Designing a minibinder against a HerA barrel domain protein

How can a small protein grip a surface where greasy and aromatic side chains lie among positive charges? That is the problem posed by this helical site on a helicase HerA barrel domain-containing protein from Bacillota. A binder has to cover the nonpolar patches while accommodating several arginines and a lysine, whose charged tips need water or a polar partner.

The target sequence, which may be one domain of the protein, is: MPTHIGEVIESKTTQFICQATELHRAPDFGSFVQVQDEHCSIVGVVYNTTTVSSDPSRKPVAYGQTEDELRRQQPQIFQLLRTYFDVLVVGYYQNHQYCGFLPPQPSRIHSFVQQCSDGQYKEISQNINYISAILSSGCECTDELVAALIRNCSRYHDDATEYQRRVGSELRRLLAADYERFKTIIRRVRQ

The starting design, a 65-residue minibinder, is: PKLSEEEIEELFDEAMDNPTKEAVAEFKEIMSKYMGPEQAELVDEMIEILEEFLAFISDDEEENE

Predicted complex (target, then binder):
């Protein structure tokens, strides 16, 4: 049985927010995650992670101690903390088939979330729909997110050079005449 | 006769549509012969973009053993 890494606490068609099952243990920026649902498994990319107090009136203060010291001396302060990660929806699975566009219904609150498998990375990234979703999202750091995903997905394709050529050509078309932005993104993929 | 900016942009777009070493070399050769000196900064930037795209496509190859 796959172990879940988070639980949906806020959901809309284009994105959802999860609480991580363990403090500071959110999936990496630019990783694919999936929501298990009776009708479809919604797929998204992690684009932000936040650790905050669950009580807005009791924000953390700077103690000047290491984490190990704090856990020994004041473990109660960690009980208020929650780690949340924000997920941009890029597609869904229905009838074991990946669809690279928005699902008919959003994920359900309290649904469990798990990381996508290596085979799913390959399926999700067979076309550039995930890049289109990111660029149209209005999220902060879209260029960083696009670069991170191109890096992460390239290794799952048998011909990584051909994958990168195809992705570069499609990225150029999506960016139209903004060639400085294109140059910046592909340079970041290489770094 | 020197190239117009529109003609330069068309040649650049053709190279960007199929970025090969040969296409980039041809773009450079045409620019060296037919661009005006007032266009040099624009063309230098275009060449940089083409070379970045070539490097992006071919970058991962030294691991092919």

Every structure and outcome here is a computed prediction, and none has been checked by experiment.

Residues numbered up to 65 here are the binder's, and those with three-digit numbers are the target's. The starting design meets the target through helices 1 and 3. Each step makes one or more substitutions in the best design so far, called the parent, and is compared with it.

1. Weaker or stronger: the binder with E52M and F56Y? Neither, by prediction. On helix 3, M52 trades a salt bridge to the target's R187 for packing against F182, K183 and I186. Y56 keeps the phenylalanine's neighbours and adds hydrogen bonds with Q164 and R190. Gains and losses may cancel, and the starting design remains the parent.

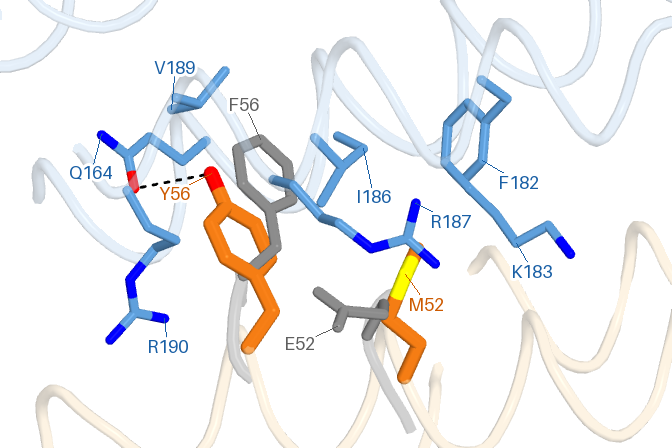
F56Y and E52M near the target's Q164, I186 and R187, with old side chains gray, new ones orange and target residues blue. These views use one predicted model apiece and draw its polar contacts as dashes; the discussion ignores those that don't recur across predictions.

2. Is the binder worse than the parent after F12R, F53E and I57D? Yes, it is predicted to bind worse. In the parent, F12 rests against the target's Y179, F53 against G168 and F182, and I57 against R165. The variant cannot be placed reliably. Putting charges at these nonpolar contacts probably disrupts them, though no substitution can be singled out.

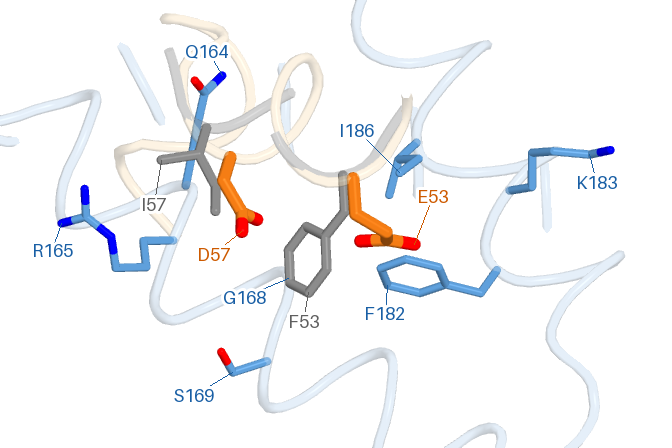
F53E and I57D laid onto the parent's pose, near the target's R165, G168 and F182.

3. What is the net effect of D17Y, A55S and F56A? A predicted loss in binding, with no dependable model of the complex. In the parent, D17 has no steady partner and A55 only grazes R190, whereas F56 lies against Q164, I186, V189 and R190. Removing that large side chain is a plausible cause, but it is not tested alone.

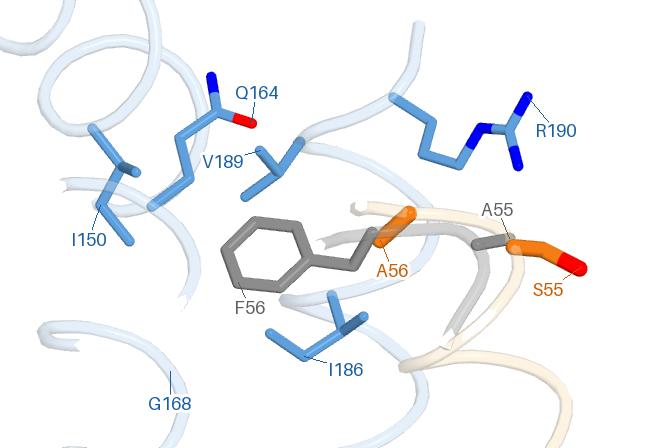
F56A and A55S beside the target's Q164, I186, V189 and R190.

4. Which way does predicted affinity move with D17E? Hardly anywhere. The longer acid on helix 1 picks up a backbone hydrogen bond with the target's R165, and E52 gains a salt bridge to R190. These additions bring no clear benefit, so the parent is kept.

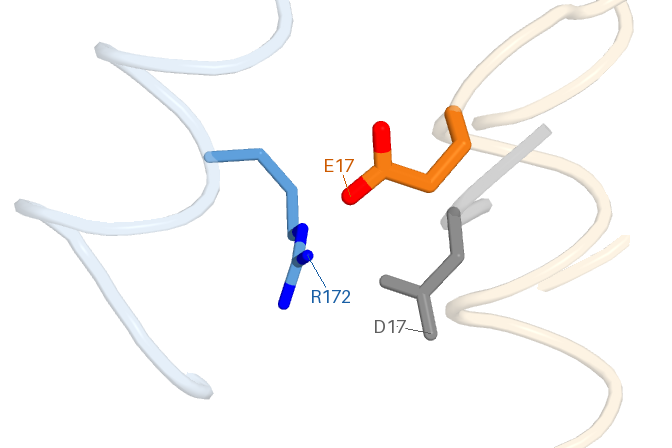
D17E shown with the target's R172.

5. In which direction should M46Q, I49A and E52T shift affinity? Upward, and the predicted rise is large. Where M46 has no steady contact, Q46 lies against the target's Y179 and hydrogen-bonds to it. A49 touches Y179 and F182 instead of Y179 and K183. T52 replaces the R187 salt bridge with a hydrogen bond and nestles against K183 and R187, while F53 now reaches I186. Smaller side chains may let helix 3 sit closer. All three substitutions enter the new parent.

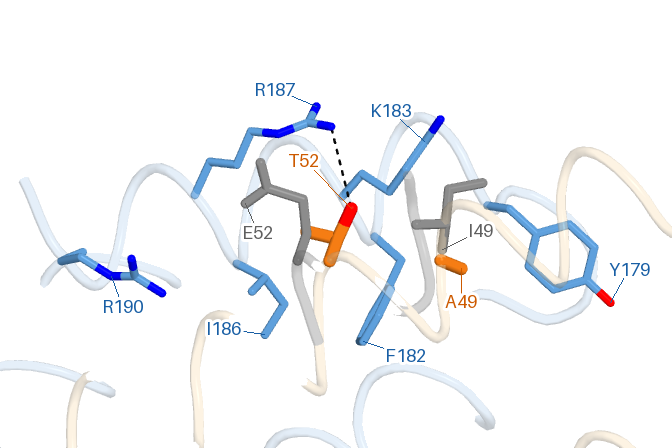
E52T and I49A facing the target's Y179, F182, K183 and R187.

6. Weaker or stronger: the binder with T52E? Weaker, in the model. The restored glutamate forms salt bridges with the target's R187 and R190, yet F53 loses touch with I186. This reversal isolates position 52 and indicates that threonine contributes to the previous gain, perhaps because fit matters more than charge pairing in this parent.

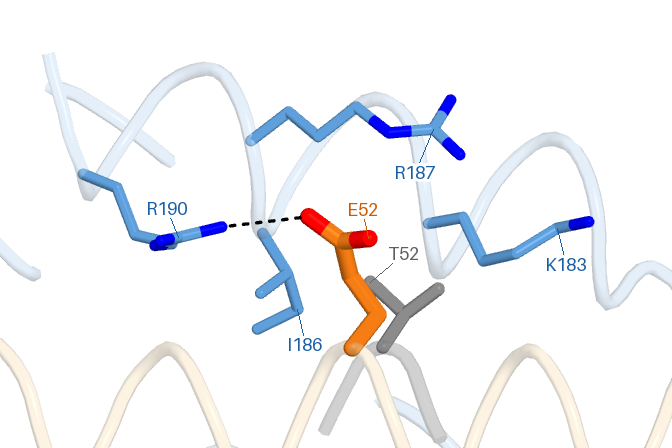
T52E among the target's K183, I186, R187 and R190.

7. Does D17S make a worse binder than the parent? Yes, predicted binding is worse. Unlike in the starting design, D17 now hydrogen-bonds to the target's S169 and forms a salt bridge with R173. Serine keeps only the backbone hydrogen bond with R165, and probably lacks the reach and charge for the others.

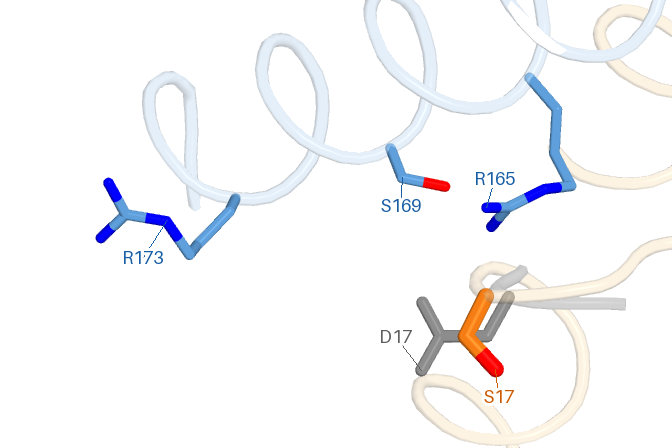
D17S beside the target's R165, S169 and R173.

8. What is the net effect when the parent takes P19Q and D59E? A large loss in computed binding. Q19 leans on the target's R165 as the proline does, and E59 gains a salt bridge to R190, so the contacts do not explain the drop. One possibility is that proline's rigid ring helps shape the binder's loop.

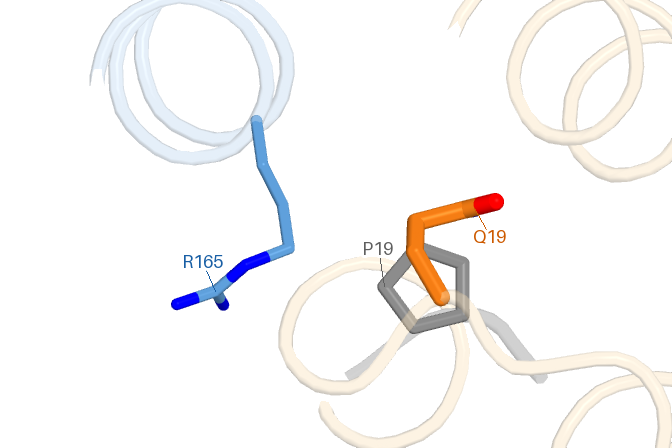
P19Q next to the target's R165.

9. Which way does modelled affinity move with D13A and F56L? It stays about where it is. A13 gives up the salt bridge to the target's R172, and T52 loses hold of R187. Leucine covers the same patch as phenylalanine: Q164, I186, V189 and R190. Neither the D13 charge nor the ring at 56 appears essential, but the parent stands.

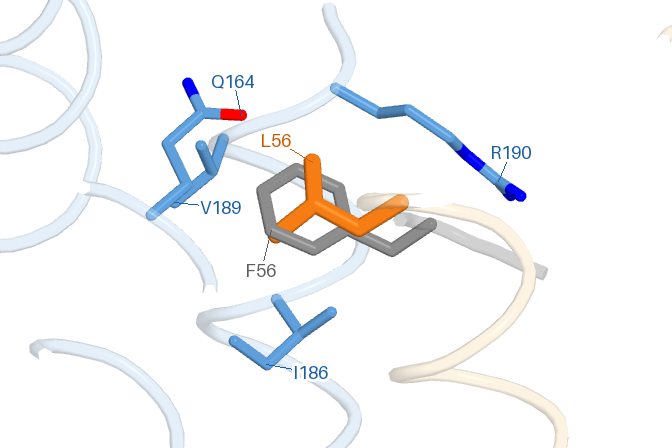
F56L against the target's Q164, I186, V189 and R190.

10. In which direction should F56L and I57L shift affinity? Upward; it is predicted to rise. L56 stays against the target's I186, V189 and R190 but leaves Q164, while L57 extends from R165 to T161 and Q164. T52 again loses R187. The neutral step 9 hints that the broader reach of L57 is responsible, although I57L is not tested alone. Both substitutions are carried forward.

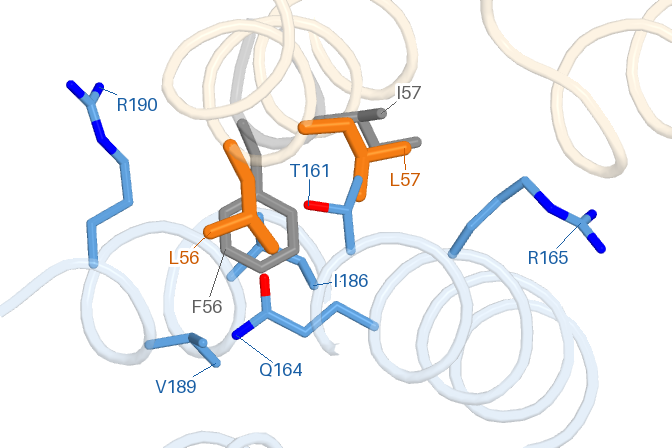
F56L and I57L with the target's T161, Q164, R165 and I186.

11. Weaker or stronger: the binder with D60T? Stronger, by prediction. D60 only brushes the target's T161, whereas threonine settles against A160, T161 and Q164 and hydrogen-bonds to Q164. Nearby, L56 regains Q164 and E61 adds a backbone hydrogen bond with T161. A methyl group paired with a hydroxyl seems to suit this uncharged, partly polar patch. This variant becomes the parent.

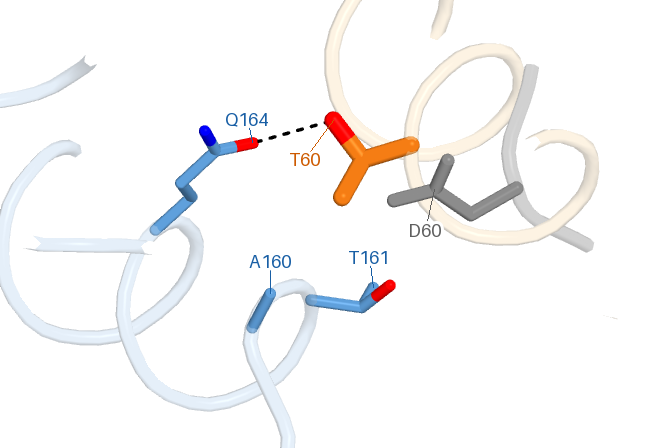
D60T beside the target's A160, T161 and Q164.

12. Is the binder worse than the parent after F12Y? Yes, it is expected to bind worse. Either ring lies against the target's R172 and Y179. Elsewhere, E45 gains a salt bridge to K183 but approaches the like-charged E180. The contacts give no clear cause; the added hydroxyl may be costly to shield from water without a bonding partner.

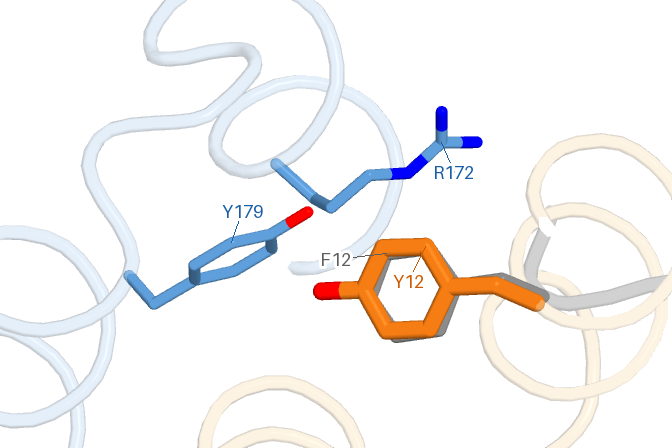
F12Y next to the target's R172 and Y179.

13. What is the net effect of M16E, D17Q and A55V? A large predicted loss, leaving no trustworthy bound structure. In the parent, M16 touches the target's R172 and F182, D17 pairs with R173, and A55 skims R190. Placing a charge near F182 and removing the one that faces R173 could both hurt, but the substitutions cannot be separated.

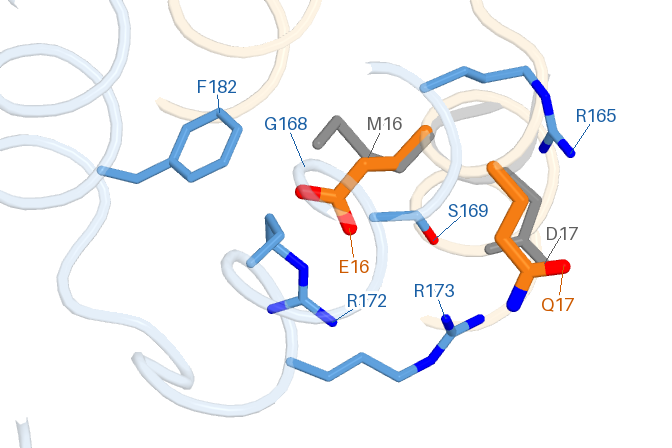
M16E and D17Q laid onto the parent's pose, near the target's S169, R172, R173 and F182.

14. Which way does computed affinity move with E9I and Q46L? It stays roughly put. E9 has no steady partner, and I9 scarcely reaches the target's Y179. L46 loses the hydrogen bond to Y179 but still lies against it, suggesting that this bond is dispensable when the packing remains. Neither substitution is kept.

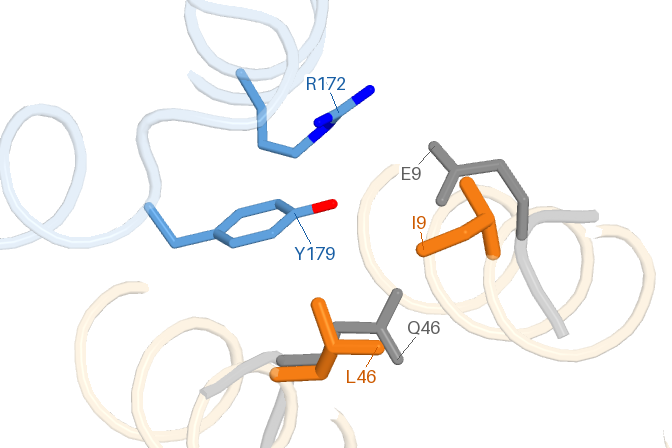
Q46L and E9I with the target's R172 and Y179.

15. In which direction should T52E and D59E shift affinity? Neither; it is predicted to stay about the same. E52 keeps contact with the target's K183 and I186 and adds salt bridges to R187 and R190, while E59 pairs with R190 as D59 now does. The penalty of step 6 does not recur, perhaps because of the changed parent or the accompanying D59E. The parent is retained.

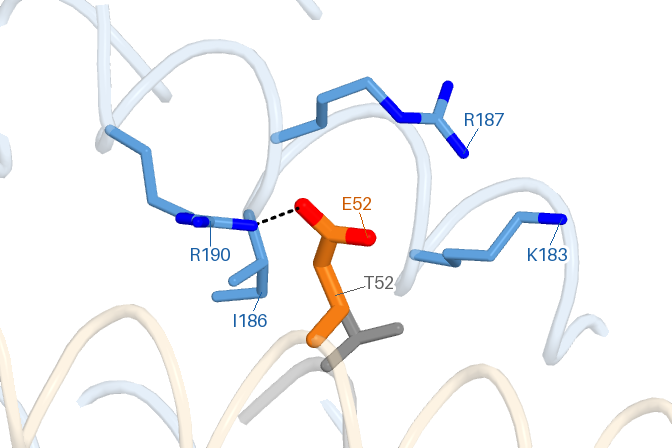
T52E facing the target's K183, I186, R187 and R190.

16. Weaker or stronger: the binder with A49L and T52Y? Far weaker, in the prediction, and its position on the target becomes uncertain. The parent's small A49 sits against F182, and T52 against K183 and I186. Enlarging both probably crowds helix 3 away from the target, though either substitution might dominate.

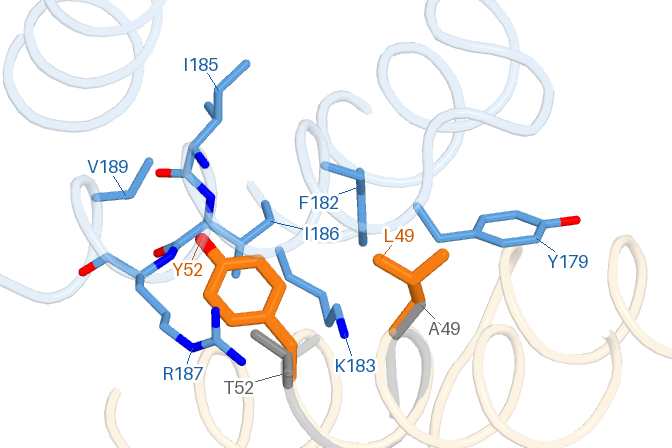
T52Y and A49L laid onto the parent's pose, near the target's F182, K183 and I186.

17. Do D17E and T52N make a worse binder than the parent? Yes, modelled binding is worse. E17 retains the links to the target's R165 and R173 but loses the hydrogen bond to S169. N52 keeps K183 but loses I186. Either loss could matter, since D17E is neutral in step 4 on a parent whose D17 is not yet engaged.

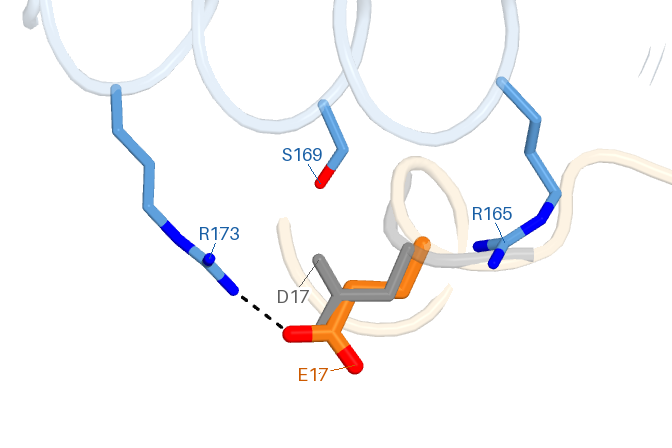
D17E beside the target's R165, S169 and R173.

18. What is the net effect when the parent takes T52Q? A large loss in predicted binding. Glutamine touches the target's K183 but not I186, and it cannot form the salt bridges that glutamate makes here. Losing the nonpolar contact without compensation may contribute, though the contacts do not fully explain so large a drop.

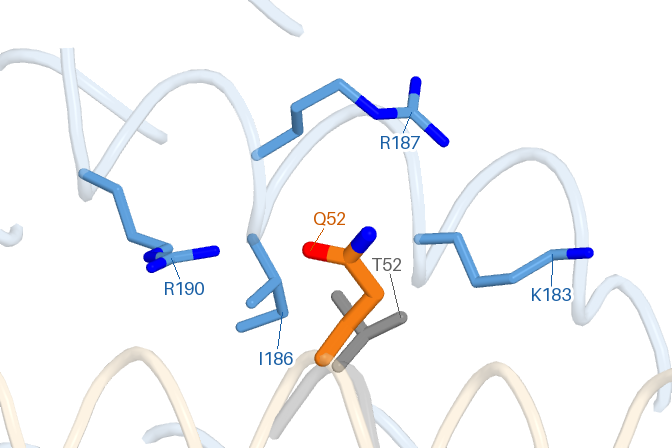
T52Q among the target's K183, I186, R187 and R190.

The best design overall comes from step 11. It carries M46Q, I49A, E52T, F56L, I57L and D60T, has a confidently modelled interface, and is predicted to bind far better than the start.

Its sequence is: PKLSEEEIEELFDEAMDNPTKEAVAEFKEIMSKYMGPEQAELVDEQIEALETFLALLSDTEEENE

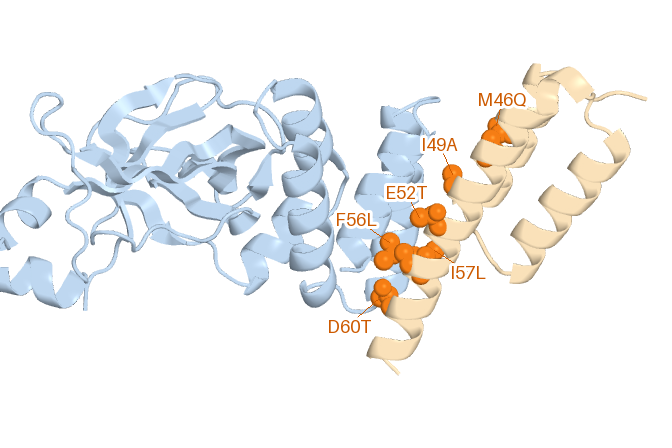
The final complex, with the target pale blue, the binder pale orange and side chains that differ from the start as orange spheres.

What, then, does this target want from a binder? The predictions favor a nonpolar core spanning two helices. On helix 1, F12 and M16 cover the target's R172, Y179 and F182. On helix 3, F53 lies over G168 and F182, while leucines at 56 and 57 cover I186, V189 and the patch around Q164. A small residue at 49 and threonine at 52 are favored together, along with a side chain at 46 that reaches Y179, whether glutamine or leucine. At the margins, the models favor aspartate at 17, facing S169 and R173, and threonine at 60, facing A160, T161 and Q164. Single substitutions support the choices at 12, 17, 52 and 60; the others rest on combined changes.

The predictions argue against charging the core, enlarging 49 and 52 together, or placing an amide at 52, tyrosine at 12 or serine at 17. With less certainty, they discourage cutting 56 down to alanine or replacing the loop's P19. Despite the target's many positive charges, extra salt bridges alone bring no predicted gain, and the improvements come with uncharged side chains that appear to fit the surface more closely.